Nanobody edits against a phosphopantetheine attachment site

The target was a phosphopantetheine attachment site from Cyclobacteriaceae.

Target sequence: MVEEITNYIHEEIDVLVNQEEELLSSGLIDSITIMKLIAHLEERYKIKVPPQDMVIENFNSVLSITEYIAQQQKK

Starting nanobody, numbered sequentially rather than by an antibody scheme: EVQLVESGGGVVQPGGSLRLSCAASGFIFILFDLYWYRQAAGIERELIASIDVDGGTSYVDSVKGRFTISRDNSENTMYLQMNSLRAEDTGLYYCAAVIDPRFLDSDDPGLEYWGQGTLVTVSS

Computed backbone of the complex, before any changes:
Amino acid sequence: MVEEITNYIHEEIDVLVNQEEELLSSGLIDSITIMKLIAHLEERYKIKVPPQDMVIENFNSVLSITEYIAQQQKK
Amino acid sequence: EVQLVESGGGVVQPGGSLRLSCAASGFIFILFDLYWYRQAAGIERELIASIDVDGGTSYVDSVKGRFTISRDNSENTMYLQMNSLRAEDTGLYYCAAVIDPRFLDSDDPGLEYWGQGTLVTVSS
């Protein structure tokens, strides 16, 4: 999971991030990229990301994203 | 831990200027259209200015040419520059953030966040 998400980000913005690196608060990812990522995660991991979950705590690092997906998959 | 925090309010003479700030934290700021509202005592909160995710702005007639809304996505902050202030501008100024509809599925409810307000007093 971490590797897949890291590779997706690398392909979209040409930046190789570690799993704890800040994505949103650093300005690395714009609105188009974050929405593409969310759509990819929804399709790949069979989850829904409701608007109230589109928050920094859930999406500001690859680690946060993997934890969020795991929580959503238990629903 | 979502927050919108207004600052920059205060007491100013007629004809003066103030700059309000609305600092956002906790939510993905770049997905939201942003708004300034004001509320004078005894009346309903009114929308005075807006700025969308693309930077498009809109103003009510009573503030056009005097107030300028802006956003700084790198600082997660919206501003309101208020010039040529009048007594009628006195009130509580609120910022609001509303998720832009382009980021919602058709079945998603809207999402909005509000600050607690900053007081602007224009006194002679």
């Amino acid at each position: 999971m971490v590797e897949e998400i890291t590779n997706y980000i690398h392909e979209e913005i040409d930046v190789l991030v570690n799993q704890e690196e800040e994505l949103l608060s650093s300005g690395l990812i714009d609105s188009i990229t974050i929405m593409k990522l969310i759509a990819h995660l929804e399709e790949r991991y069979k989850i829904k990301v409701p608007p109230q979950d589109m928050v920094i705590e859930n999406f500001n690092s690859v680690l946060s994203i993997t934890e969020y997906i795991a929580q959503q998959q238990k629903k | 831990e979502v927050q919108l925090v207004e600052s920059g309010g205060g007491v100013v003479q007629p004809g003066g200027s103030l700059r309000l700030s609305c600092a956002a934290s906790g939510f993905i700021f770049i997905l939201f259209d942003l708004y300034w509202y004001r509320q004078a005592a005894g009346i309903e909160r009114e929308l005075i200015a807006s700025i969308d995710v693309d930077g498009g702005t809109s103003y009510v007639d009573s503030v056009k040419g005097r107030f300028t809304i802006s956003r700084d996505n790198s600082e997660n902050t919206m501003y309101l520059q208020m010039n040529s202030l009048r007594a009628e501008d006195t009130g509580l100024y609120y910022c609001a953030a509303v998720i832009d509809p382009r980021f919602l599925d058709s079945d998603d409810p809207g999402l909005e966040y509000w600050g607690q307000g900053t007081l602007v007093t224009v006194s002679s």

All structures and binding changes here were computed by a predictive model, not measured.

The first mutant, L31D, replaced a CDR1 leucine that lay against target Ser31, Met35 and Met54. It was predicted to be a large regression from the reference, the best design so far (here the starting nanobody). No reliable binding pose emerged, probably because a charge is costly to bury beside methionines.

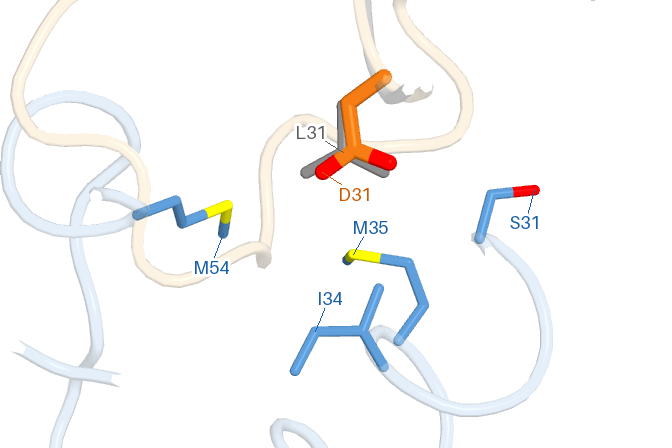
L31D overlaid on the reference pose, with the old side chain gray, the new one orange, and target Ser31, Met35 and Met54 blue. These views use one predicted model apiece and draw its polar contacts as dashes; the discussion ignores those that don't recur across predictions.

Under L31T, which replaced the same leucine, predicted affinity fell steeply. The binder could not be placed with confidence, suggesting that even uncharged threonine was too small or polar for this spot.

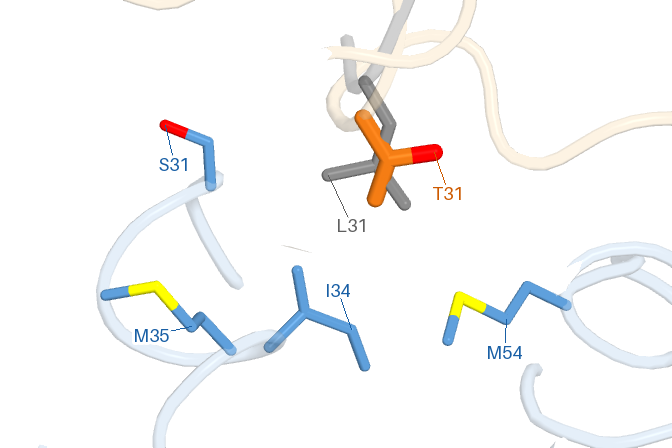
L31T beside target Ser31, Ile34, Met35 and Met54.

The next mutant combined F27V, I30T, D108E and L111D. Binder Phe27 had grazed target Val55 and Ile56, Ile30 had rested on target Asp30 and Ser31, and Asp108 and Leu111 on target Pro51. The modelled grip loosened greatly. No dependable pose remained; lost hydrophobic surface may explain this, but no edit could be singled out.

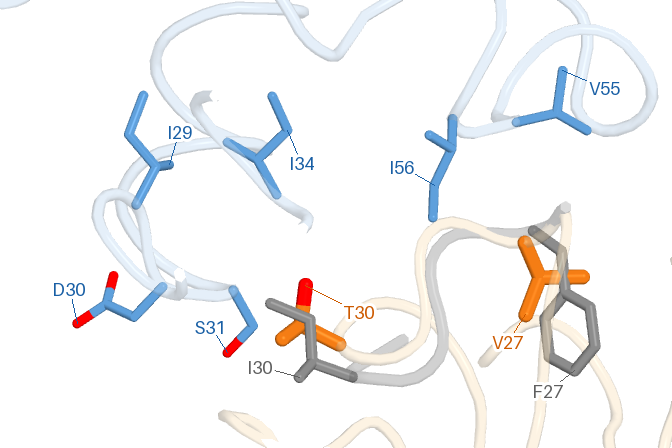
I30T and F27V with target Asp30, Ser31, Val55 and Ile56.

I28K, I30L, L31W and I99Y came together. Besides positions 30 and 31, they changed binder Ile28, which sat against target Leu24, Met54 and Val55, and Ile99, which brushed target Pro51 and Met54. The prediction was a major step back from the reference. The pose became uncertain, plausibly because charge and bulk were added to a hydrophobic patch.

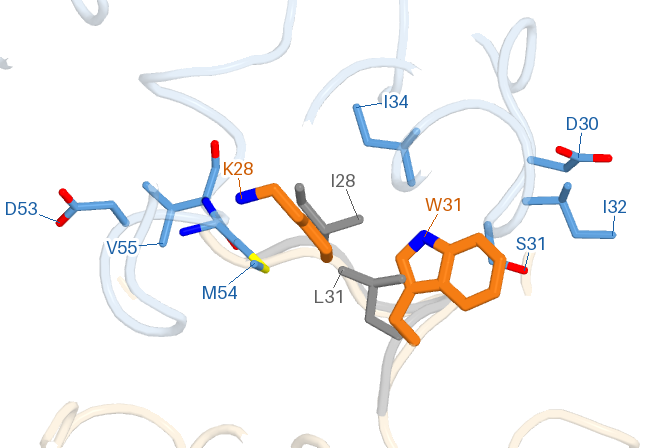
L31W and I28K overlaid on the reference pose, near target Ser31, Ile34, Met54 and Val55.

L31I exchanged the leucine on target Ser31, Met35 and Met54 for its isomer. Under this edit, predicted affinity rose, and the mutant became the reference. Ile31 kept target Ser31 and Met54 but left Met35, while binder Phe103 gained target Ile34 and Met54. Moving the side chain's branch may have let its neighbour settle in while keeping the site nonpolar.

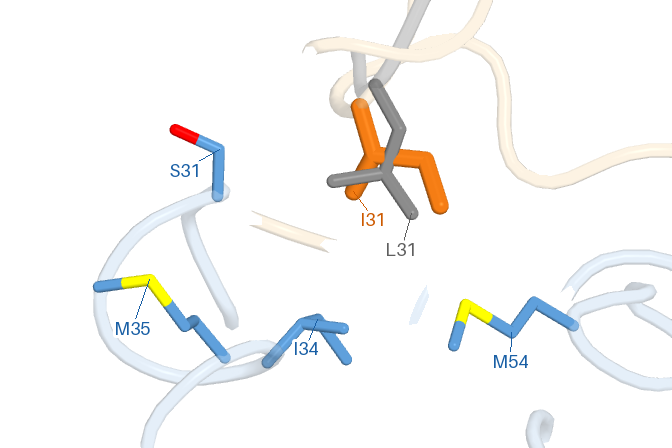
L31I among target Ser31, Ile34, Met35 and Met54.

The binder was then altered by I30N, at the isoleucine on target Asp30 and Ser31. Its predicted grip weakened sharply. No convincing pose was found, so nonpolar packing seemed to matter here even against polar partners.

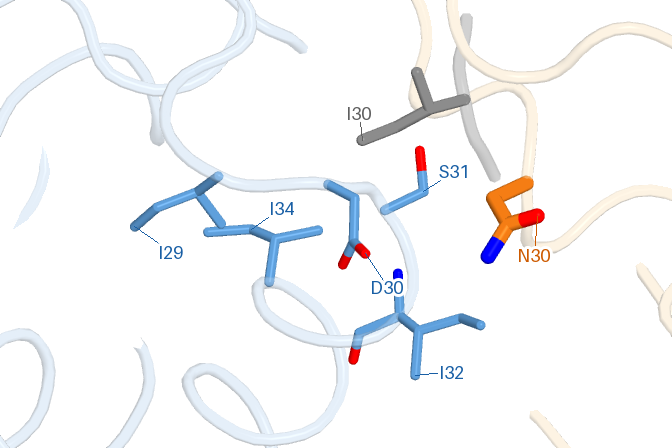
I30N near target Asp30, Ser31 and Ile34.

G26Y, F27W, I99Y and F103Y were tried jointly. Binder Gly26 had a backbone hydrogen bond to target Ile56, with Phe27 alongside; Ile99 touched target Pro51, and Phe103 target Ile34, Met35 and Met54. Computed binding fell far below the reference. The complex was left unresolved, perhaps because the larger side chains collectively crowded it.

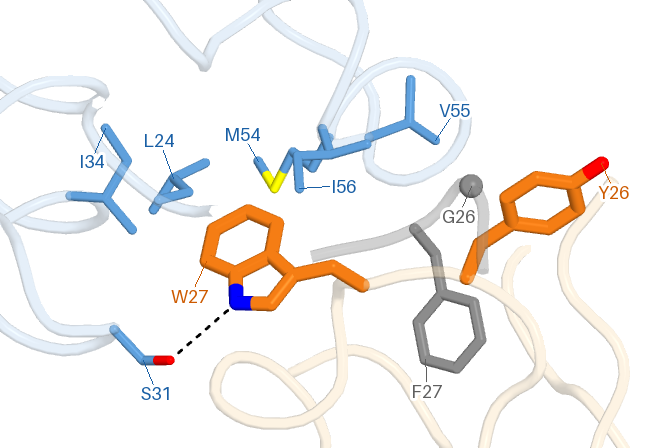
F27W and G26Y with target Leu24, Met54, Val55 and Ile56.

F103M removed the CDR3 ring lying on target Ile34, Met35 and Met54. Predicted affinity moved upward, making this the reference. Met103 touched target Met35, Ile38 and Met54, and binder Ile28 gained a backbone hydrogen bond to target Met54. Binder Ile30 reached target Ile34, and Ile31 traded target Ser31 for Met35. A flexible chain probably fitted this surface better than a rigid ring.

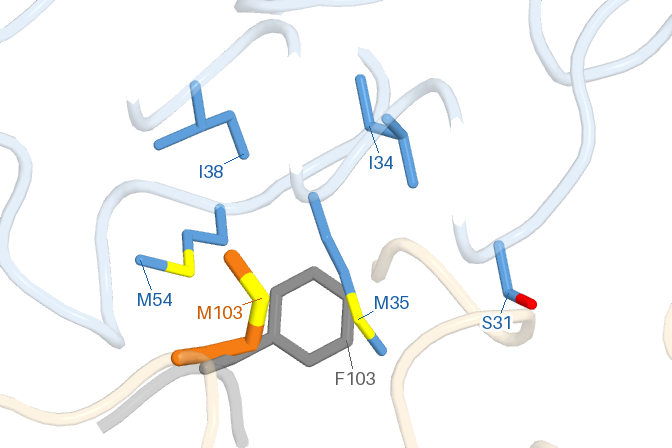
F103M among target Ile34, Met35, Ile38 and Met54.

D100T altered an aspartate resting on target Met35. The modelled grip stayed about as it was, and the edit was not kept. Thr100 only skimmed that methionine, and binder Ile28 lost its backbone bond, suggesting that neither contact was decisive.

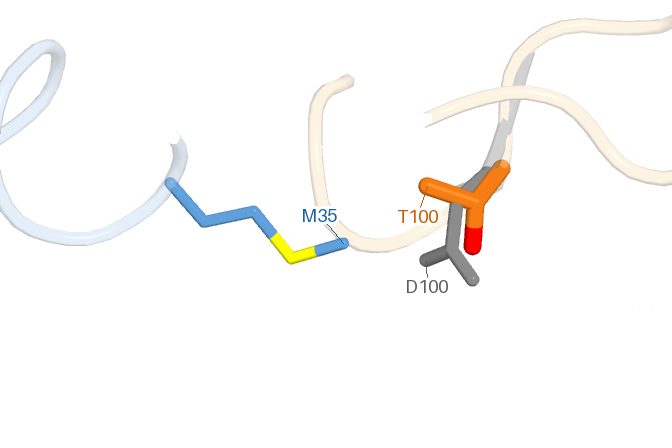
D100T beside target Met35.

G26L, L104Q, D108Q and L111T changed the glycine bonded to target Ile56 and the binder's Leu104, Asp108 and Leu111 around target Pro51. Asp108 also had a salt bridge to target Lys48. This was a severe predicted regression. With no trustworthy pose, crowding at position 26 could not be separated from the loss of CDR3 charge and hydrophobicity.

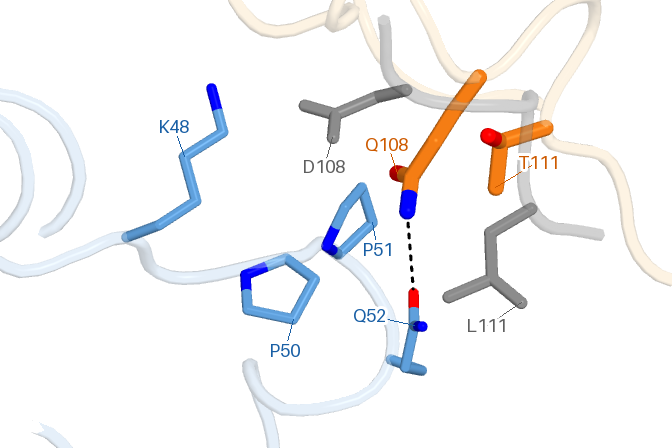
D108Q and L111T near target Lys48, Pro51 and Gln52.

Under R102P, which replaced an arginine lying against target Met35, expected affinity dropped a long way. Pro102 hardly reached that methionine. Binder Ile28 lost its backbone bond, Ile30 and Ile31 lost target Ile34 and Met35 respectively, and binder Asp105 approached the like-charged target Glu42. Proline may have bent the loop unfavorably.

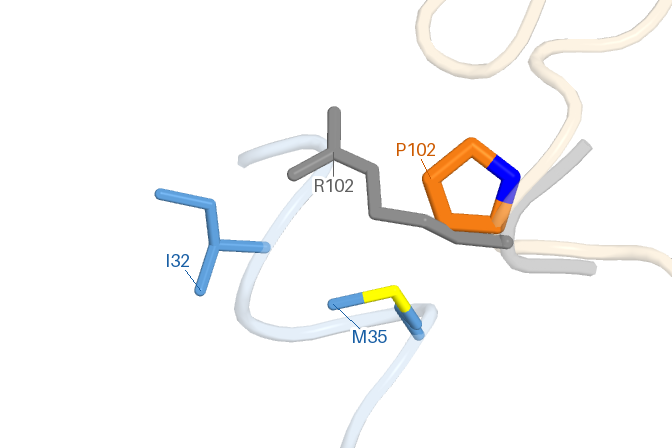
R102P with target Ile32 and Met35.

The binder was next altered by V53I, D100T, D105G and G110P. Its Val53, in CDR2, and Asp100 had touched target Met35, Asp105 had formed a salt bridge with target Lys48, and Gly110 had no stable contact. The predicted grip tightened, and all four edits entered the reference. Ile53 stayed on target Met35, Thr100 grazed it, and binder Ile31 lost it; Gly105 and Pro110 made no lasting contact. The contacts did not explain the gain, though CDR3 shape may have contributed.

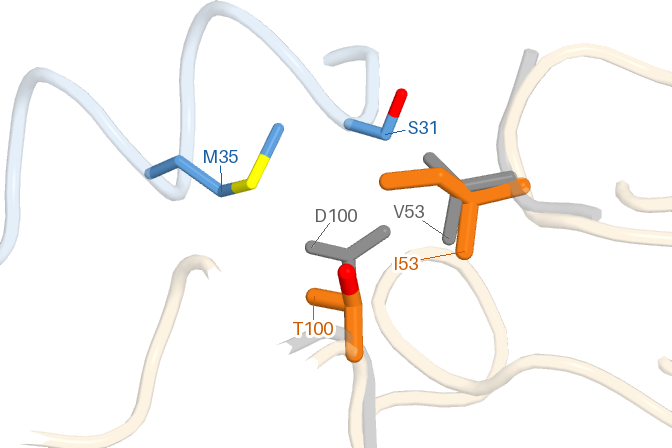
V53I and D100T near target Ser31 and Met35.

M103T shortened the side chain spanning target Met35, Ile38 and Met54. It was predicted to be a regression from the reference. Thr103 kept both methionines but missed target Ile38, while binder Ile28 lost its backbone bond and Ile31 regained target Ser31. Threonine was likely too short and polar to fill the space.

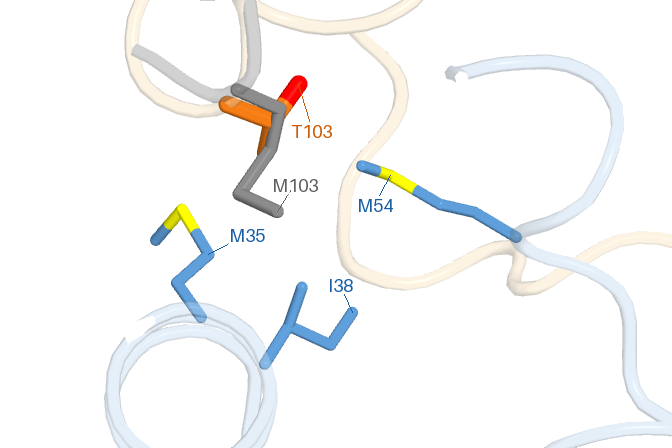
M103T beside target Met35, Ile38 and Met54.

T100S, P101E, M103F and P109E changed the same methionine and some peripheral binder residues: Thr100 had brushed target Met35, Pro109 had brushed target Pro51, and Pro101 had no steady partner. Under these edits, computed affinity fell heavily. Phe103 touched target Ile34, Met35, Ile38 and Met54, but the other new residues made little or no contact. Binder Gly26 and Ile28 lost their backbone bonds and Ile53 left target Met35, suggesting that the combination shifted the binder.

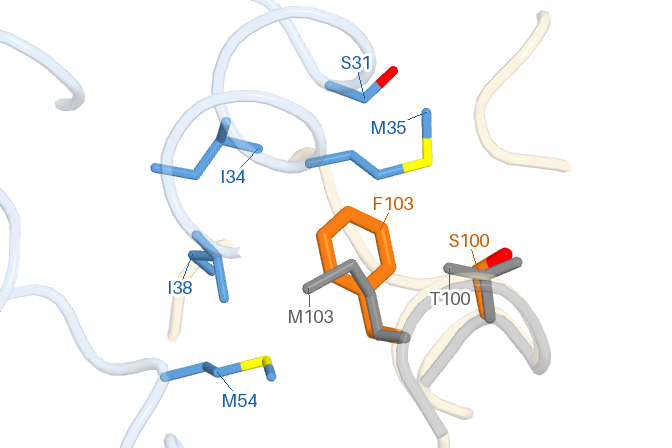
M103F and T100S with target Ile34, Met35, Ile38 and Met54.

F27D altered a ring only lightly touching target Met54, Val55 and Ile56. The modelled grip became much looser. No pose was convincing; the ring may have supported CDR1, or the charge may have suited these nonpolar neighbours poorly.

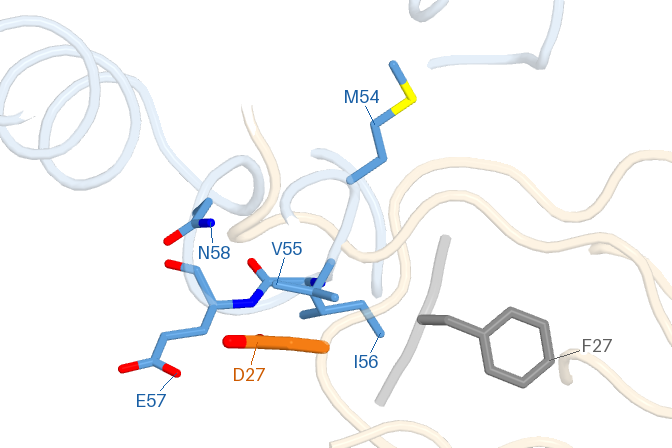
F27D overlaid on the reference pose, near target Met54, Val55 and Ile56.

I28F enlarged the residue that sat on target Leu24, Met54, Val55 and Phe59. The prediction was a large regression from the reference. Phe28 additionally reached target Ile34, Met35, Ile38 and Ile56, but lost the backbone bond. Binder Ile30 swapped target Asp30 and Ile34 for Ile32, and binder Ile31 swapped target Met54 for Met35. The ring apparently gained contacts by displacing its neighbours.

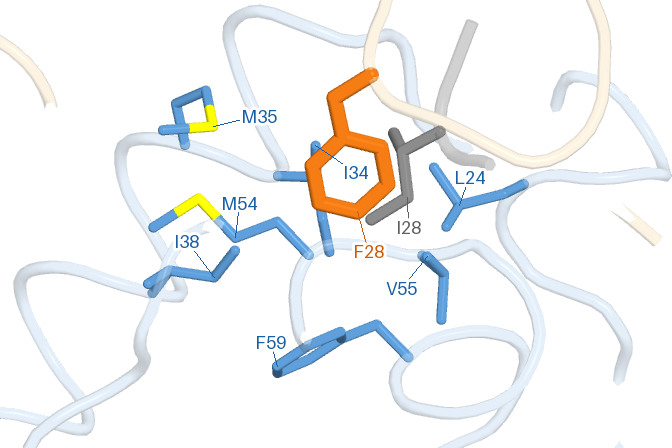
I28F among target Leu24, Ile34, Met54, Val55 and Phe59.

Under M103F alone, replacing the methionine on target Met35, Ile38 and Met54, predicted affinity declined sharply. Phe103 touched target Ile34 instead of Ile38. Binder Ile28 lost its backbone bond, Ile30 lost target Ile34, and Ile53 lost target Met35. Again the ring seemed to compromise the surrounding fit.

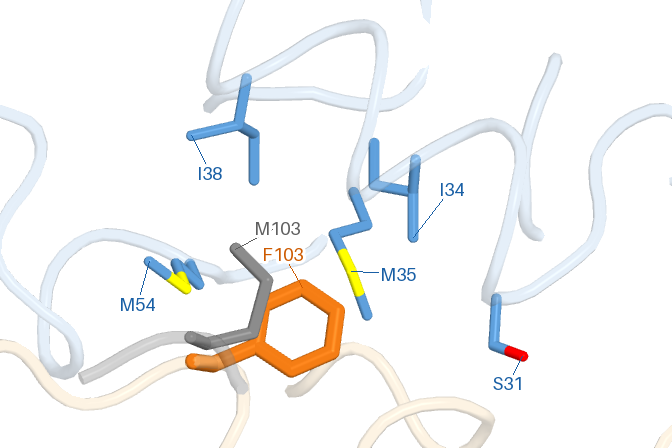
M103F beside target Ile34, Met35, Ile38 and Met54.

R102I altered the arginine on target Met35. The expected grip was roughly unchanged, and the reference stood. Ile102 made only glancing contact with that methionine, while binder Ile31 regained it. Arginine's charge thus appeared dispensable, pointing to backbone effects in the proline mutant.

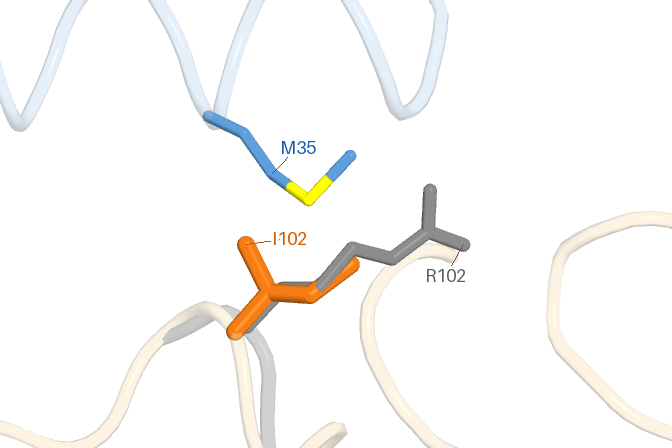
R102I next to target Met35.

I31Y replaced the isoleucine resting on target Met54. Predicted binding fell far short of the reference. The binder had no reliable placement, probably because tyrosine was too bulky for a site suited to leucine or isoleucine.

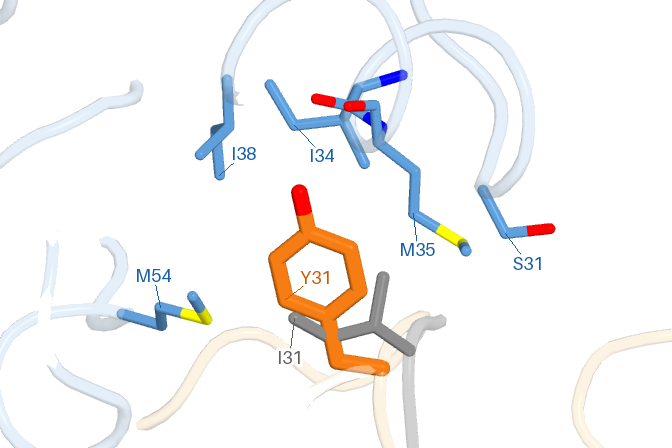
I31Y with target Ser31, Met35, Ile38 and Met54.

The best design carried L31I, V53I, D100T, F103M, D105G and G110P. It was predicted to bind far better than the start, with moderate confidence in its modelled interface.

Final sequence: EVQLVESGGGVVQPGGSLRLSCAASGFIFIIFDLYWYRQAAGIERELIASIDIDGGTSYVDSVKGRFTISRDNSENTMYLQMNSLRAEDTGLYYCAAVITPRMLGSDDPPLEYWGQGTLVTVSS

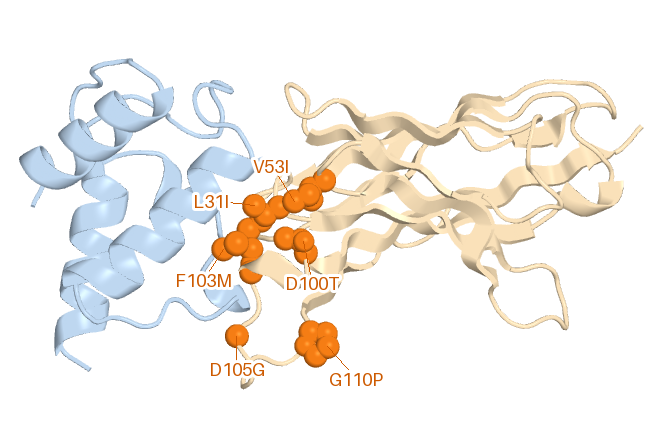
The final complex, with the target pale blue, the binder pale orange, and side chains that differ from the start as orange spheres.

The predictions favored medium-sized, nonaromatic hydrophobic side chains on the target surface around Ile34, Met35, Ile38 and Met54: isoleucine at binder positions 28, 30 and 31, and flexible methionine at 103. Binder Gly26 and Ile28 added backbone bonds to target Ile56 and Met54, and Phe27 appeared worth keeping despite its light contact. Binder Ile53 and Arg102 flanked target Met35, with some freedom at positions 100 and 102. Binder Ile99, Leu104, Asp108 and Leu111 surrounded target Pro51, and Asp108 paired with target Lys48, although none of these four was edited alone. The predictions disfavored polar or charged replacements in CDR1, aromatic rings at binder positions 28, 31 and 103, threonine at 103, and proline at 102.